Scientist: The surface our minibinder covers on this bacterial transposase is the edge of a beta sheet, along with the start of a nearby helix.

The target sequence is MIGPSGNVRVYLACGVTDMRRGIDGLSALVETVVKEAPGSGAIFGFRGKRADRIKLLWWDGQGFCLFYKILERGYFPWPTAKEGVAHLTQAQLSMLVEGIDWRRPAWTSAPARTG

The starting binder is QYYVNLPERGGGDYIFKYRFKDTPEVRRRIREYFRSLSPERQERFLRILEDADEKLYEWVKRVLEEQ

Here is the predicted structure of the unmutated complex.
Amino acid sequence: MIGPSGNVRVYLACGVTDMRRGIDGLSALVETVVKEAPGSGAIFGFRGKRADRIKLLWWDGQGFCLFYKILERGYFPWPTAKEGVAHLTQAQLSMLVEGIDWRRPAWTSAPARTG
Amino acid sequence: QYYVNLPERGGGDYIFKYRFKDTPEVRRRIREYFRSLSPERQERFLRILEDADEKLYEWVKRVLEEQ
């Protein structure tokens, strides 16, 4: 589990996020764009113009955690809406972070074959 | 707590805890982790960290400069 354990809510900010934002900048977006408390324990996801990288932000009870992943191949499937919020289940989040199309389970690229 | 995953081929994972205890033990673990990396991975780790969160990057750099 890459975030808090248990049954946690997952929100994706639809559209393009300025990925130069770190923890403080993304926390502000949770309040203004997602309309949620950044410290709620929910996981908030952001993707920018480059589809090969994702940021997840959550509060774990003691601090904010930032997960930043950059894919070598493939892309992170994102909601098609240009603004607003999408809600994911934990299973969908697990697919998302692996580059699987959580909307229609399929790889966004073939798995790498190496020795 | 401070969570760091090394970027690997096929992508990298970084989990950074913004509010962790700043103790000699935590600083030592950060230095030990960084020292275990190859020079190429050290450079990549710092580059990705700076891209992820500049404030955290500056703090980690200071920790790494301490003996």

How should I read the outcomes?

Colleague: Structures and binding effects alike are computed rather than measured, with each verdict reflecting how a structure prediction model rates the interface. Each design mutates the best binder so far, the parent sequence.

Scientist: Binder Asp51, in helix 2, forms a salt bridge with target Arg53 and a hydrogen bond with target Tyr68. What does Asp51 to Gly do?

Colleague: It is predicted to be neutral, so the parent sequence stays. The side-chain contacts disappear, but a backbone hydrogen bond to target Lys55 may compensate.

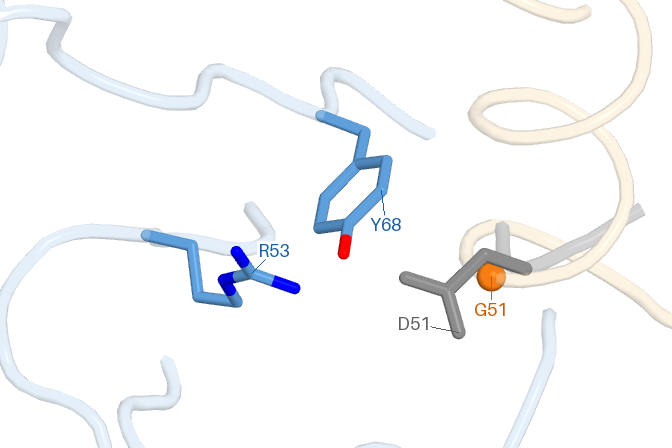
Asp51 to Gly, with the old side chain gray, the new residue orange, and target Arg53 and Tyr68 blue. Here and below, any dashes link polar atoms that lie close in one sampled model; the discussion ignores those that don't recur across predictions.

Scientist: What about Asp51 to Glu with Phe16 to Tyr? Phe16, in strand 2, pairs its backbone with target Leu66.

Colleague: Predicted binding is about the same, and neither is kept. Glu51 preserves aspartate's contacts and bonds to target Lys55, while Tyr16 touches target Phe67. Lost backbone bonds to target Leu66 and Tyr68 may offset those gains.

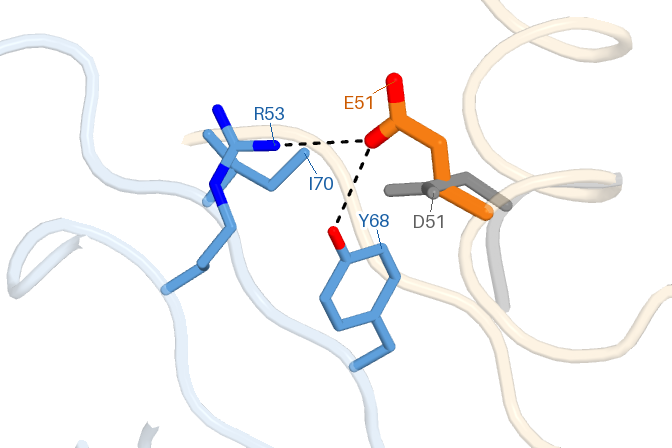
Asp51 to Glu beside target Arg53, Tyr68 and Ile70.

Scientist: Binder loop residue Asp53 rests against target Gly22 and hydrogen-bonds to the backbone of target Ile23. How does Asp53 to Ser fare?

Colleague: It is predicted to be strongly deleterious and is dropped. No reliable binding pose emerges, perhaps because serine is too short to reach that backbone.

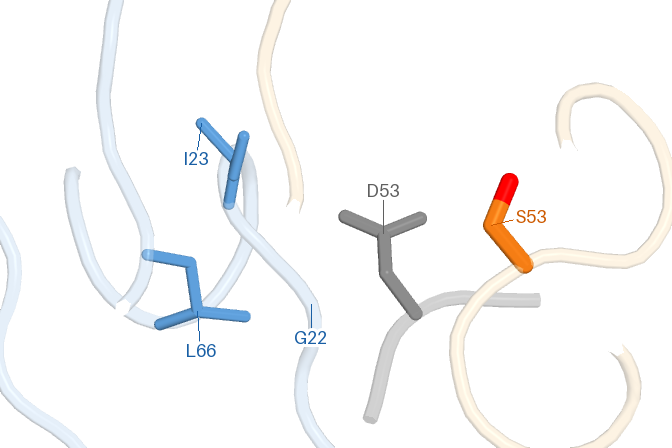
Asp53 to Ser near target Gly22, Ile23 and Leu66.

Scientist: And Lys17 to Ile with Ile48 to Met? Lys17 only grazes target Asp60, Phe64 and Cys65, while Ile48, in helix 2, contacts target Tyr68.

Colleague: This design is predicted to bind more tightly and becomes the parent sequence. Ile17 packs and pairs backbones with target Leu66, and Met48 spans target Tyr68 and Ile70. Strand pairing shifts from binder positions 14, 16 and 18 to 15 and 17. Better hydrophobic packing from either mutation could be responsible.

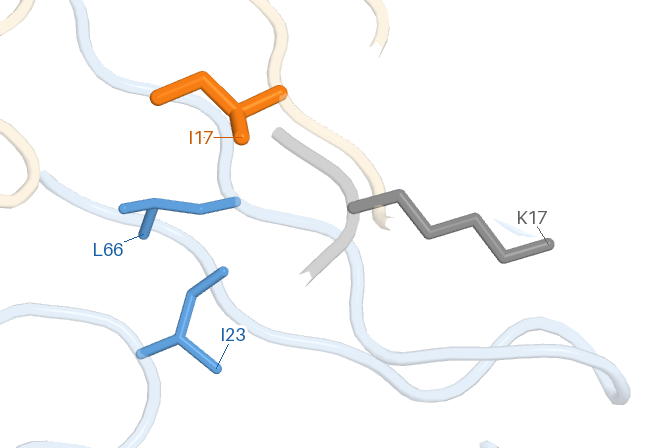
Lys17 to Ile near target Ile23 and Leu66, with the old binder overlaid on the new pose.

Scientist: Take Gly10 to Trp, Ile15 to Trp and Ala52 to Gln. Gly10 skims target Lys69, Ile15 pairs with target Tyr68, and Ala52 lies against that tyrosine, its backbone bonded to target Lys55.

Colleague: Predicted binding is far weaker, with no dependable pose, so all are discarded. Added bulk may crowd the interface, though no single mutation can be blamed.

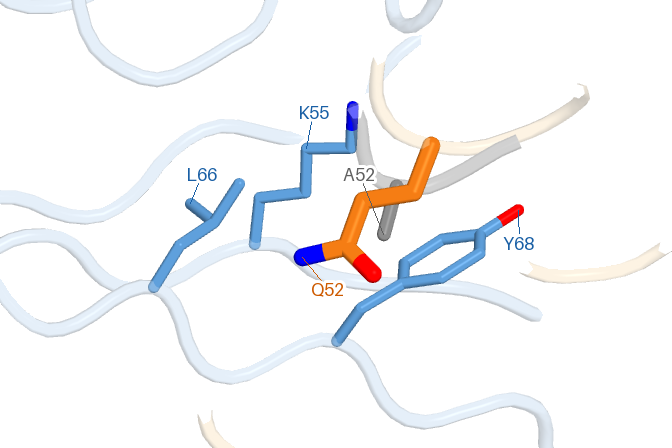
Ala52 to Gln with target Lys55, Leu66 and Tyr68.

Scientist: What of Ile15 to Tyr, Met48 to Leu and Ala52 to Trp, all at positions touching target Tyr68?

Colleague: Together they are predicted to be highly deleterious and are not kept. The binder's placement becomes uncertain, possibly because the new rings cannot fit around that tyrosine.

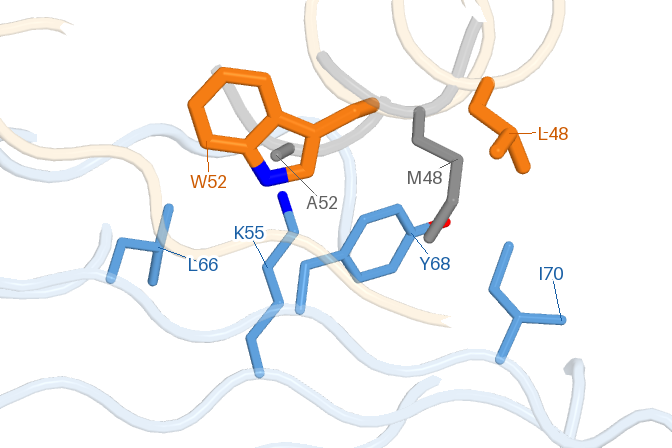
Ala52 to Trp and Met48 to Leu with target Lys55, Leu66, Tyr68 and Ile70.

Scientist: Back at the contact with target Gly22 and Ile23, what does Asp53 to Asn do?

Colleague: The design is predicted to bind far more weakly, lacks a convincing pose and is dropped. Asparagine matches aspartate's size, so length alone cannot explain both substitutions. Negative charge probably matters, as it suits the exposed backbone amides at a helix's start.

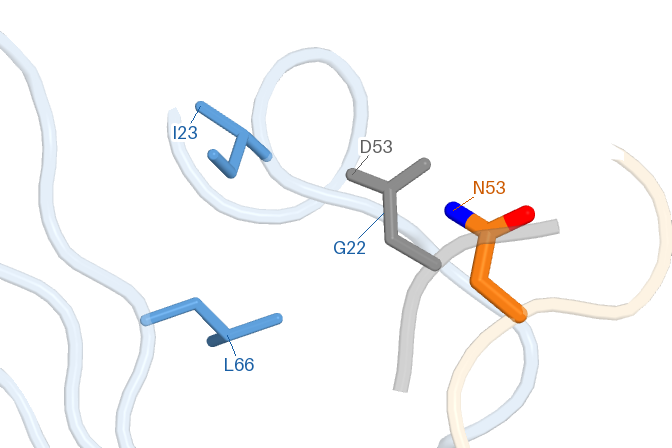
Asp53 to Asn near target Gly22, Ile23 and Leu66.

Scientist: Suppose Arg9 to Tyr, at a loop position without steady target contact, accompanies Ala52 to Gln, beside target Lys55 and Tyr68.

Colleague: That is predicted to be strongly deleterious, and the parent sequence stands. No trustworthy pose remains. Crowding at position 52 seems the likelier cause, though it is not isolated.

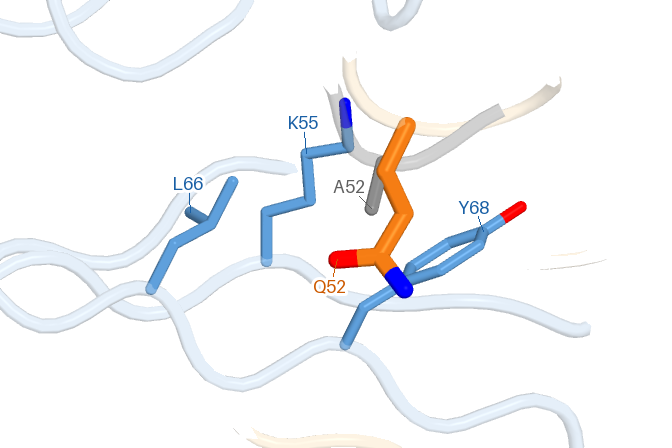
Ala52 to Gln beside target Lys55, Leu66 and Tyr68.

Scientist: How about Tyr14 to Trp with Ile17 to Val? Tyr14 lies across target Phe67 and Lys69, and Ile17 against target Leu66.

Colleague: The pair is predicted to be neutral and is not retained. Trp14 keeps the same partners, while Val17 loses its packing and binder Asp51 its salt bridge. The surviving backbone bond at position 17 may suffice.

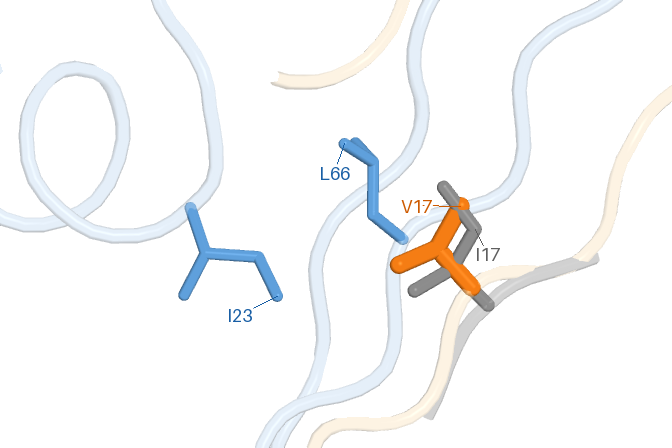
Ile17 to Val with target Ile23 and Leu66.

Scientist: Binder Phe16 now touches target Trp58 and Cys65, and Met48 covers target Tyr68 and Ile70. What about Phe16 to Leu with Met48 to Glu?

Colleague: This design is predicted to bind more weakly and is set aside. Leu16 reaches target Trp58 and Phe67, but Glu48 hardly meets methionine's partners. A charge probably suits that hydrophobic patch poorly, although Leu16 may contribute.

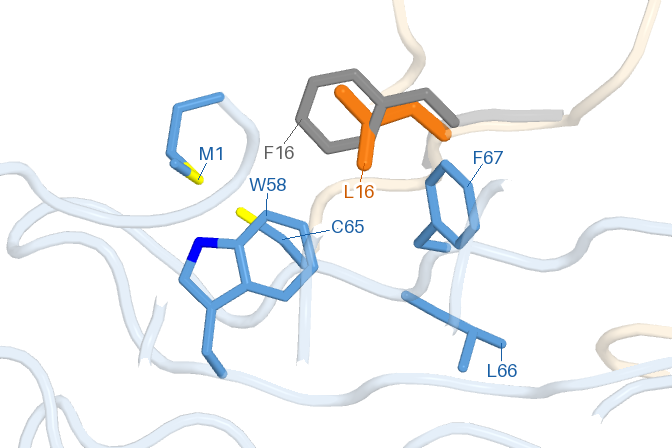
Phe16 to Leu among target Met1, Trp58, Cys65, Leu66 and Phe67.

Scientist: And Phe16 to Ile, by target Trp58, with Ala52 to Trp, by target Tyr68?

Colleague: Predicted binding falls sharply, leaving no reliable pose, and neither is kept. Every design enlarging Ala52 shares this outcome, suggesting there is little room.

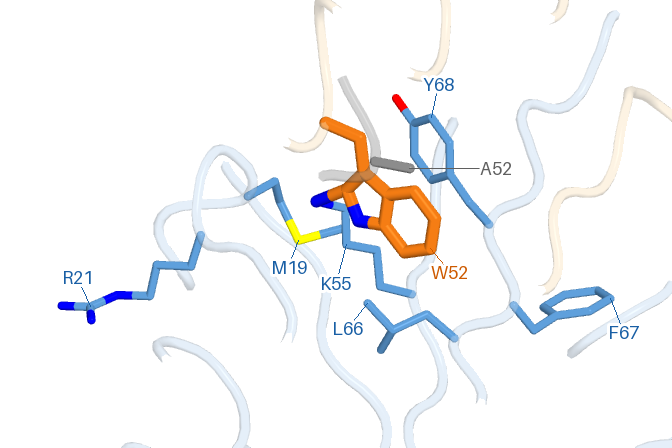
Ala52 to Trp among target Met19, Arg21, Lys55, Leu66, Phe67 and Tyr68.

Scientist: Binder Glu66, in helix 3, makes no lasting target contact. What does Glu66 to Ser do?

Colleague: It is predicted to be beneficial and joins the parent sequence. Ser66 has no steady partner either. Binder Arg9, Tyr18 and Arg19 gain contacts with target Glu98, Gly63 and Ile23 respectively, but how serine would cause this is unclear.

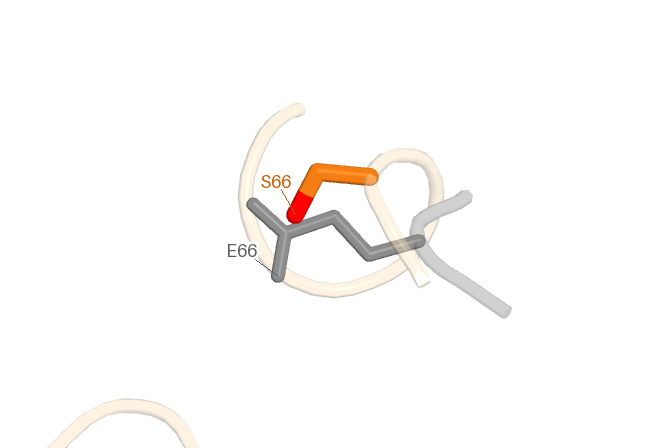
Glu66 to Ser, with no target residue close enough to draw.

Scientist: Consider Tyr14 to Glu, Phe16 to Tyr and Leu56 to Ala. Tyr14 touches target Phe67 and Lys69, Phe16 touches target Trp58 and Cys65, and Leu56, in helix 3, has no steady target partner.

Colleague: The design is predicted to bind more tightly, and all three carry forward. Glu14 keeps the packing and adds a salt bridge to target Lys69, while Tyr16 meets target Trp58 and Phe67. The charge pairing may outweigh contacts lost elsewhere, but the credit cannot be divided.

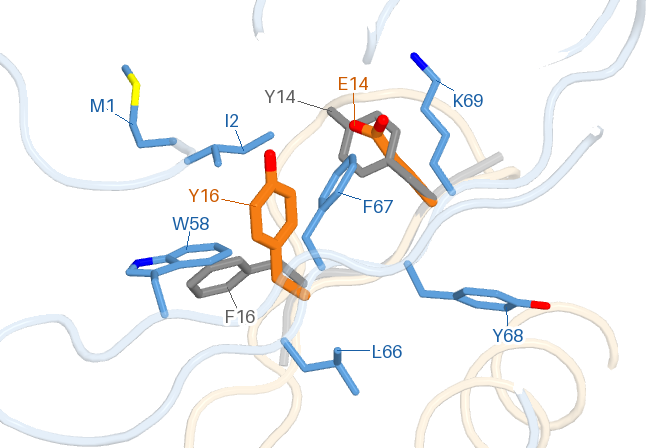
Phe16 to Tyr and Tyr14 to Glu with target Met1, Ile2, Trp58, Leu66, Phe67, Tyr68 and Lys69.

Scientist: Binder Asp51 now leans on target Tyr68, its backbone bonded to target Lys55, and Asp53 still meets target Gly22 and Ile23. What about Asp51 to Arg with Asp53 to Ser?

Colleague: They are predicted to be severely deleterious and are rejected. The pose is unresolved, as with Ser53 alone, so this says little about arginine.

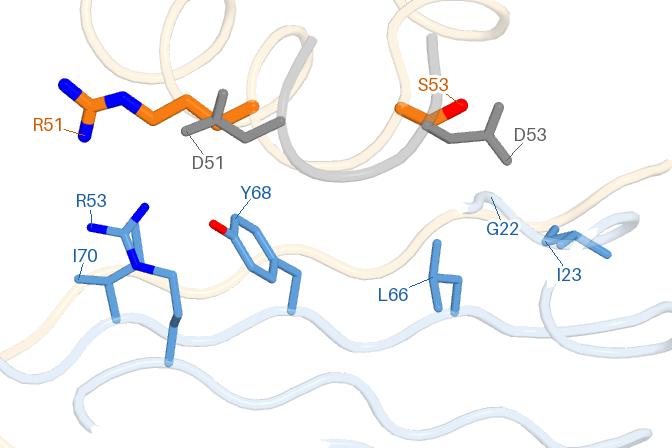
Asp51 to Arg and Asp53 to Ser with target Gly22, Ile23, Arg53, Leu66, Tyr68 and Ile70.

Scientist: What if that same Asp51 goes to Glu, alongside Gln1 to Gly? Gln1 just brushes target Asp24.

Colleague: This design is predicted to bind far more tightly and becomes the parent sequence. Glu51 adds a salt bridge to target Arg53 and a hydrogen bond to target Tyr68, binder Gly11 pairs with target Glu72, and Gly1 has no steady contact. Glutamate's reach may help, but it appears earlier in a neutral pair, so the surrounding sequence or Gly1 could matter.

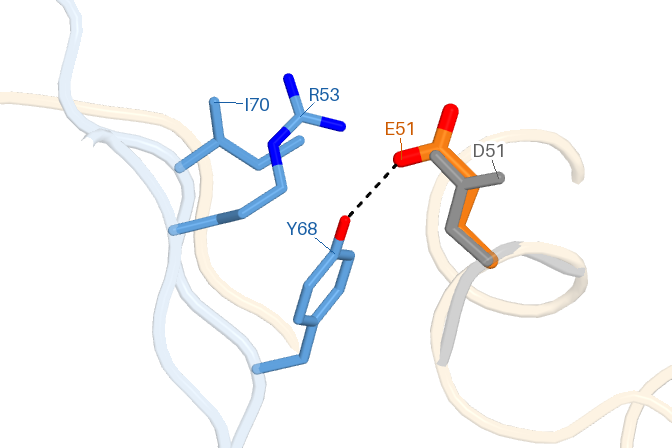
Asp51 to Glu with target Arg53, Tyr68 and Ile70.

Scientist: Binder Asp13 pairs its backbone with target Ile70. How does Asp13 to Gln fare?

Colleague: It is predicted to be neutral and is not adopted. Gln13 keeps that bond and touches target Glu72, which loses its bond to binder Gly11. The backbone probably matters most here.

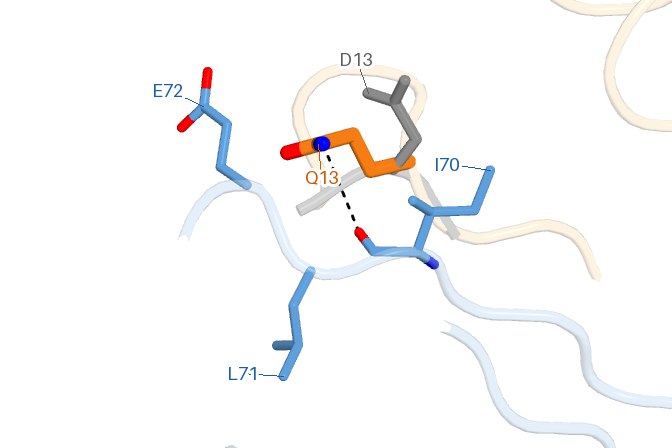
Asp13 to Gln beside target Ile70, Leu71 and Glu72.

Scientist: And Arg9 to Lys, Ile15 to Phe and Tyr16 to Phe? Arg9 now salt-bridges target Glu72, Ile15 pairs and packs with target Tyr68, and Tyr16 contacts target Ile2, Trp58 and Phe67.

Colleague: Predicted binding is much weaker, so the parent sequence stays. Lys9 loses the bridge and Phe16 loses target Ile2, while Phe15 retains its contacts. Either loss, or a poorer fit at position 15, might be responsible.

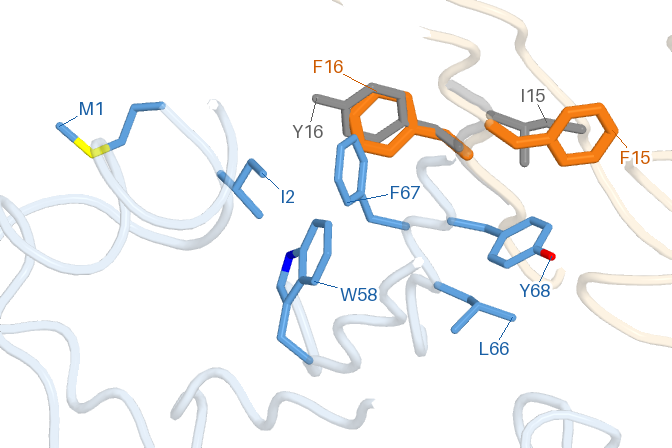
Tyr16 to Phe and Ile15 to Phe with target Met1, Ile2, Trp58, Leu66, Phe67 and Tyr68.

Scientist: What about Ile15 to Tyr with Glu51 to Phe? Both positions touch target Tyr68, and Glu51 bridges to target Arg53.

Colleague: The combination is predicted to be strongly deleterious and is dropped. Phe51 cannot make glutamate's polar side-chain bonds, Tyr15 loses its packing, and backbone bonds to target Ile70 and Glu72 vanish. These losses plausibly add up.

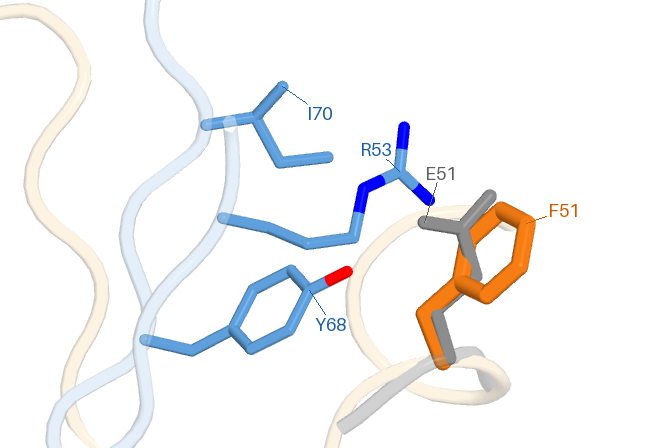
Glu51 to Phe near target Arg53, Tyr68 and Ile70.

Scientist: And Ile15 to Tyr, against target Tyr68, with Tyr16 to Phe, against target Ile2, Trp58 and Phe67?

Colleague: That design is predicted to bind far more weakly and is not kept. Tyr15 holds its contacts, but Phe16 retains only target Trp58. A ring at position 15 may disturb the strand, or the missing hydroxyl at 16 may matter.

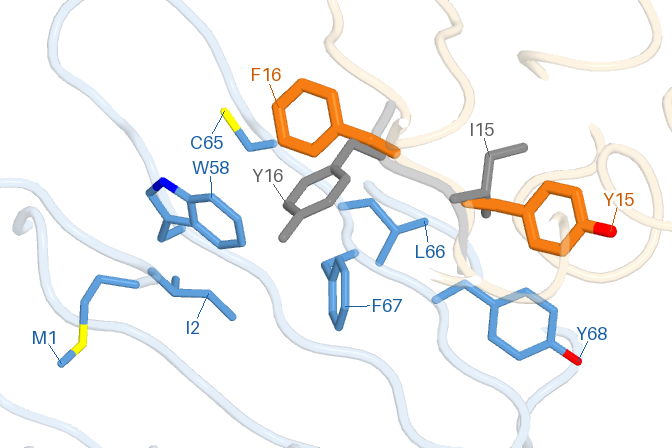
Tyr16 to Phe and Ile15 to Tyr with target Met1, Ile2, Trp58, Cys65, Leu66, Phe67 and Tyr68.

Scientist: Which design is best overall?

Colleague: The one combining Gln1 to Gly, Tyr14 to Glu, Phe16 to Tyr, Lys17 to Ile, Ile48 to Met, Asp51 to Glu, Leu56 to Ala and Glu66 to Ser. Its interface is confidently modelled, and it is predicted to bind far more tightly than the starting binder.

Its sequence is GYYVNLPERGGGDEIYIYRFKDTPEVRRRIREYFRSLSPERQERFLRMLEEADEKAYEWVKRVLESQ

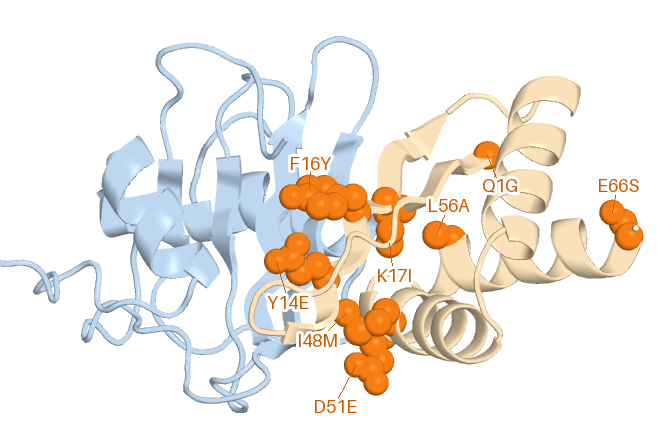
The final complex, with the target pale blue, the binder pale orange and mutated side chains as orange spheres.

Scientist: So what does this target want from a binder?

Colleague: The predictions favor a strand whose positions 13, 15, 17 and 19 pair with the backbone of target Ile70, Tyr68, Leu66 and Phe64. Along it, they favor branched aliphatic side chains at 15 and 17, glutamate at 14 facing target Lys69, and tyrosine at 16 against target Trp58 and Phe67. From helix 2, they favor hydrophobic Met48, acidic Glu51 and small Ala52 around target Tyr68, with Glu51 also reaching target Arg53.

The clearest preference is for binder Asp53 at the start of the target helix, where even asparagine is predicted to be very costly. Bulk at binder position 52, aromatic rings at 15 and a negative charge at 48 also look worth avoiding, though that evidence comes only from combined mutations.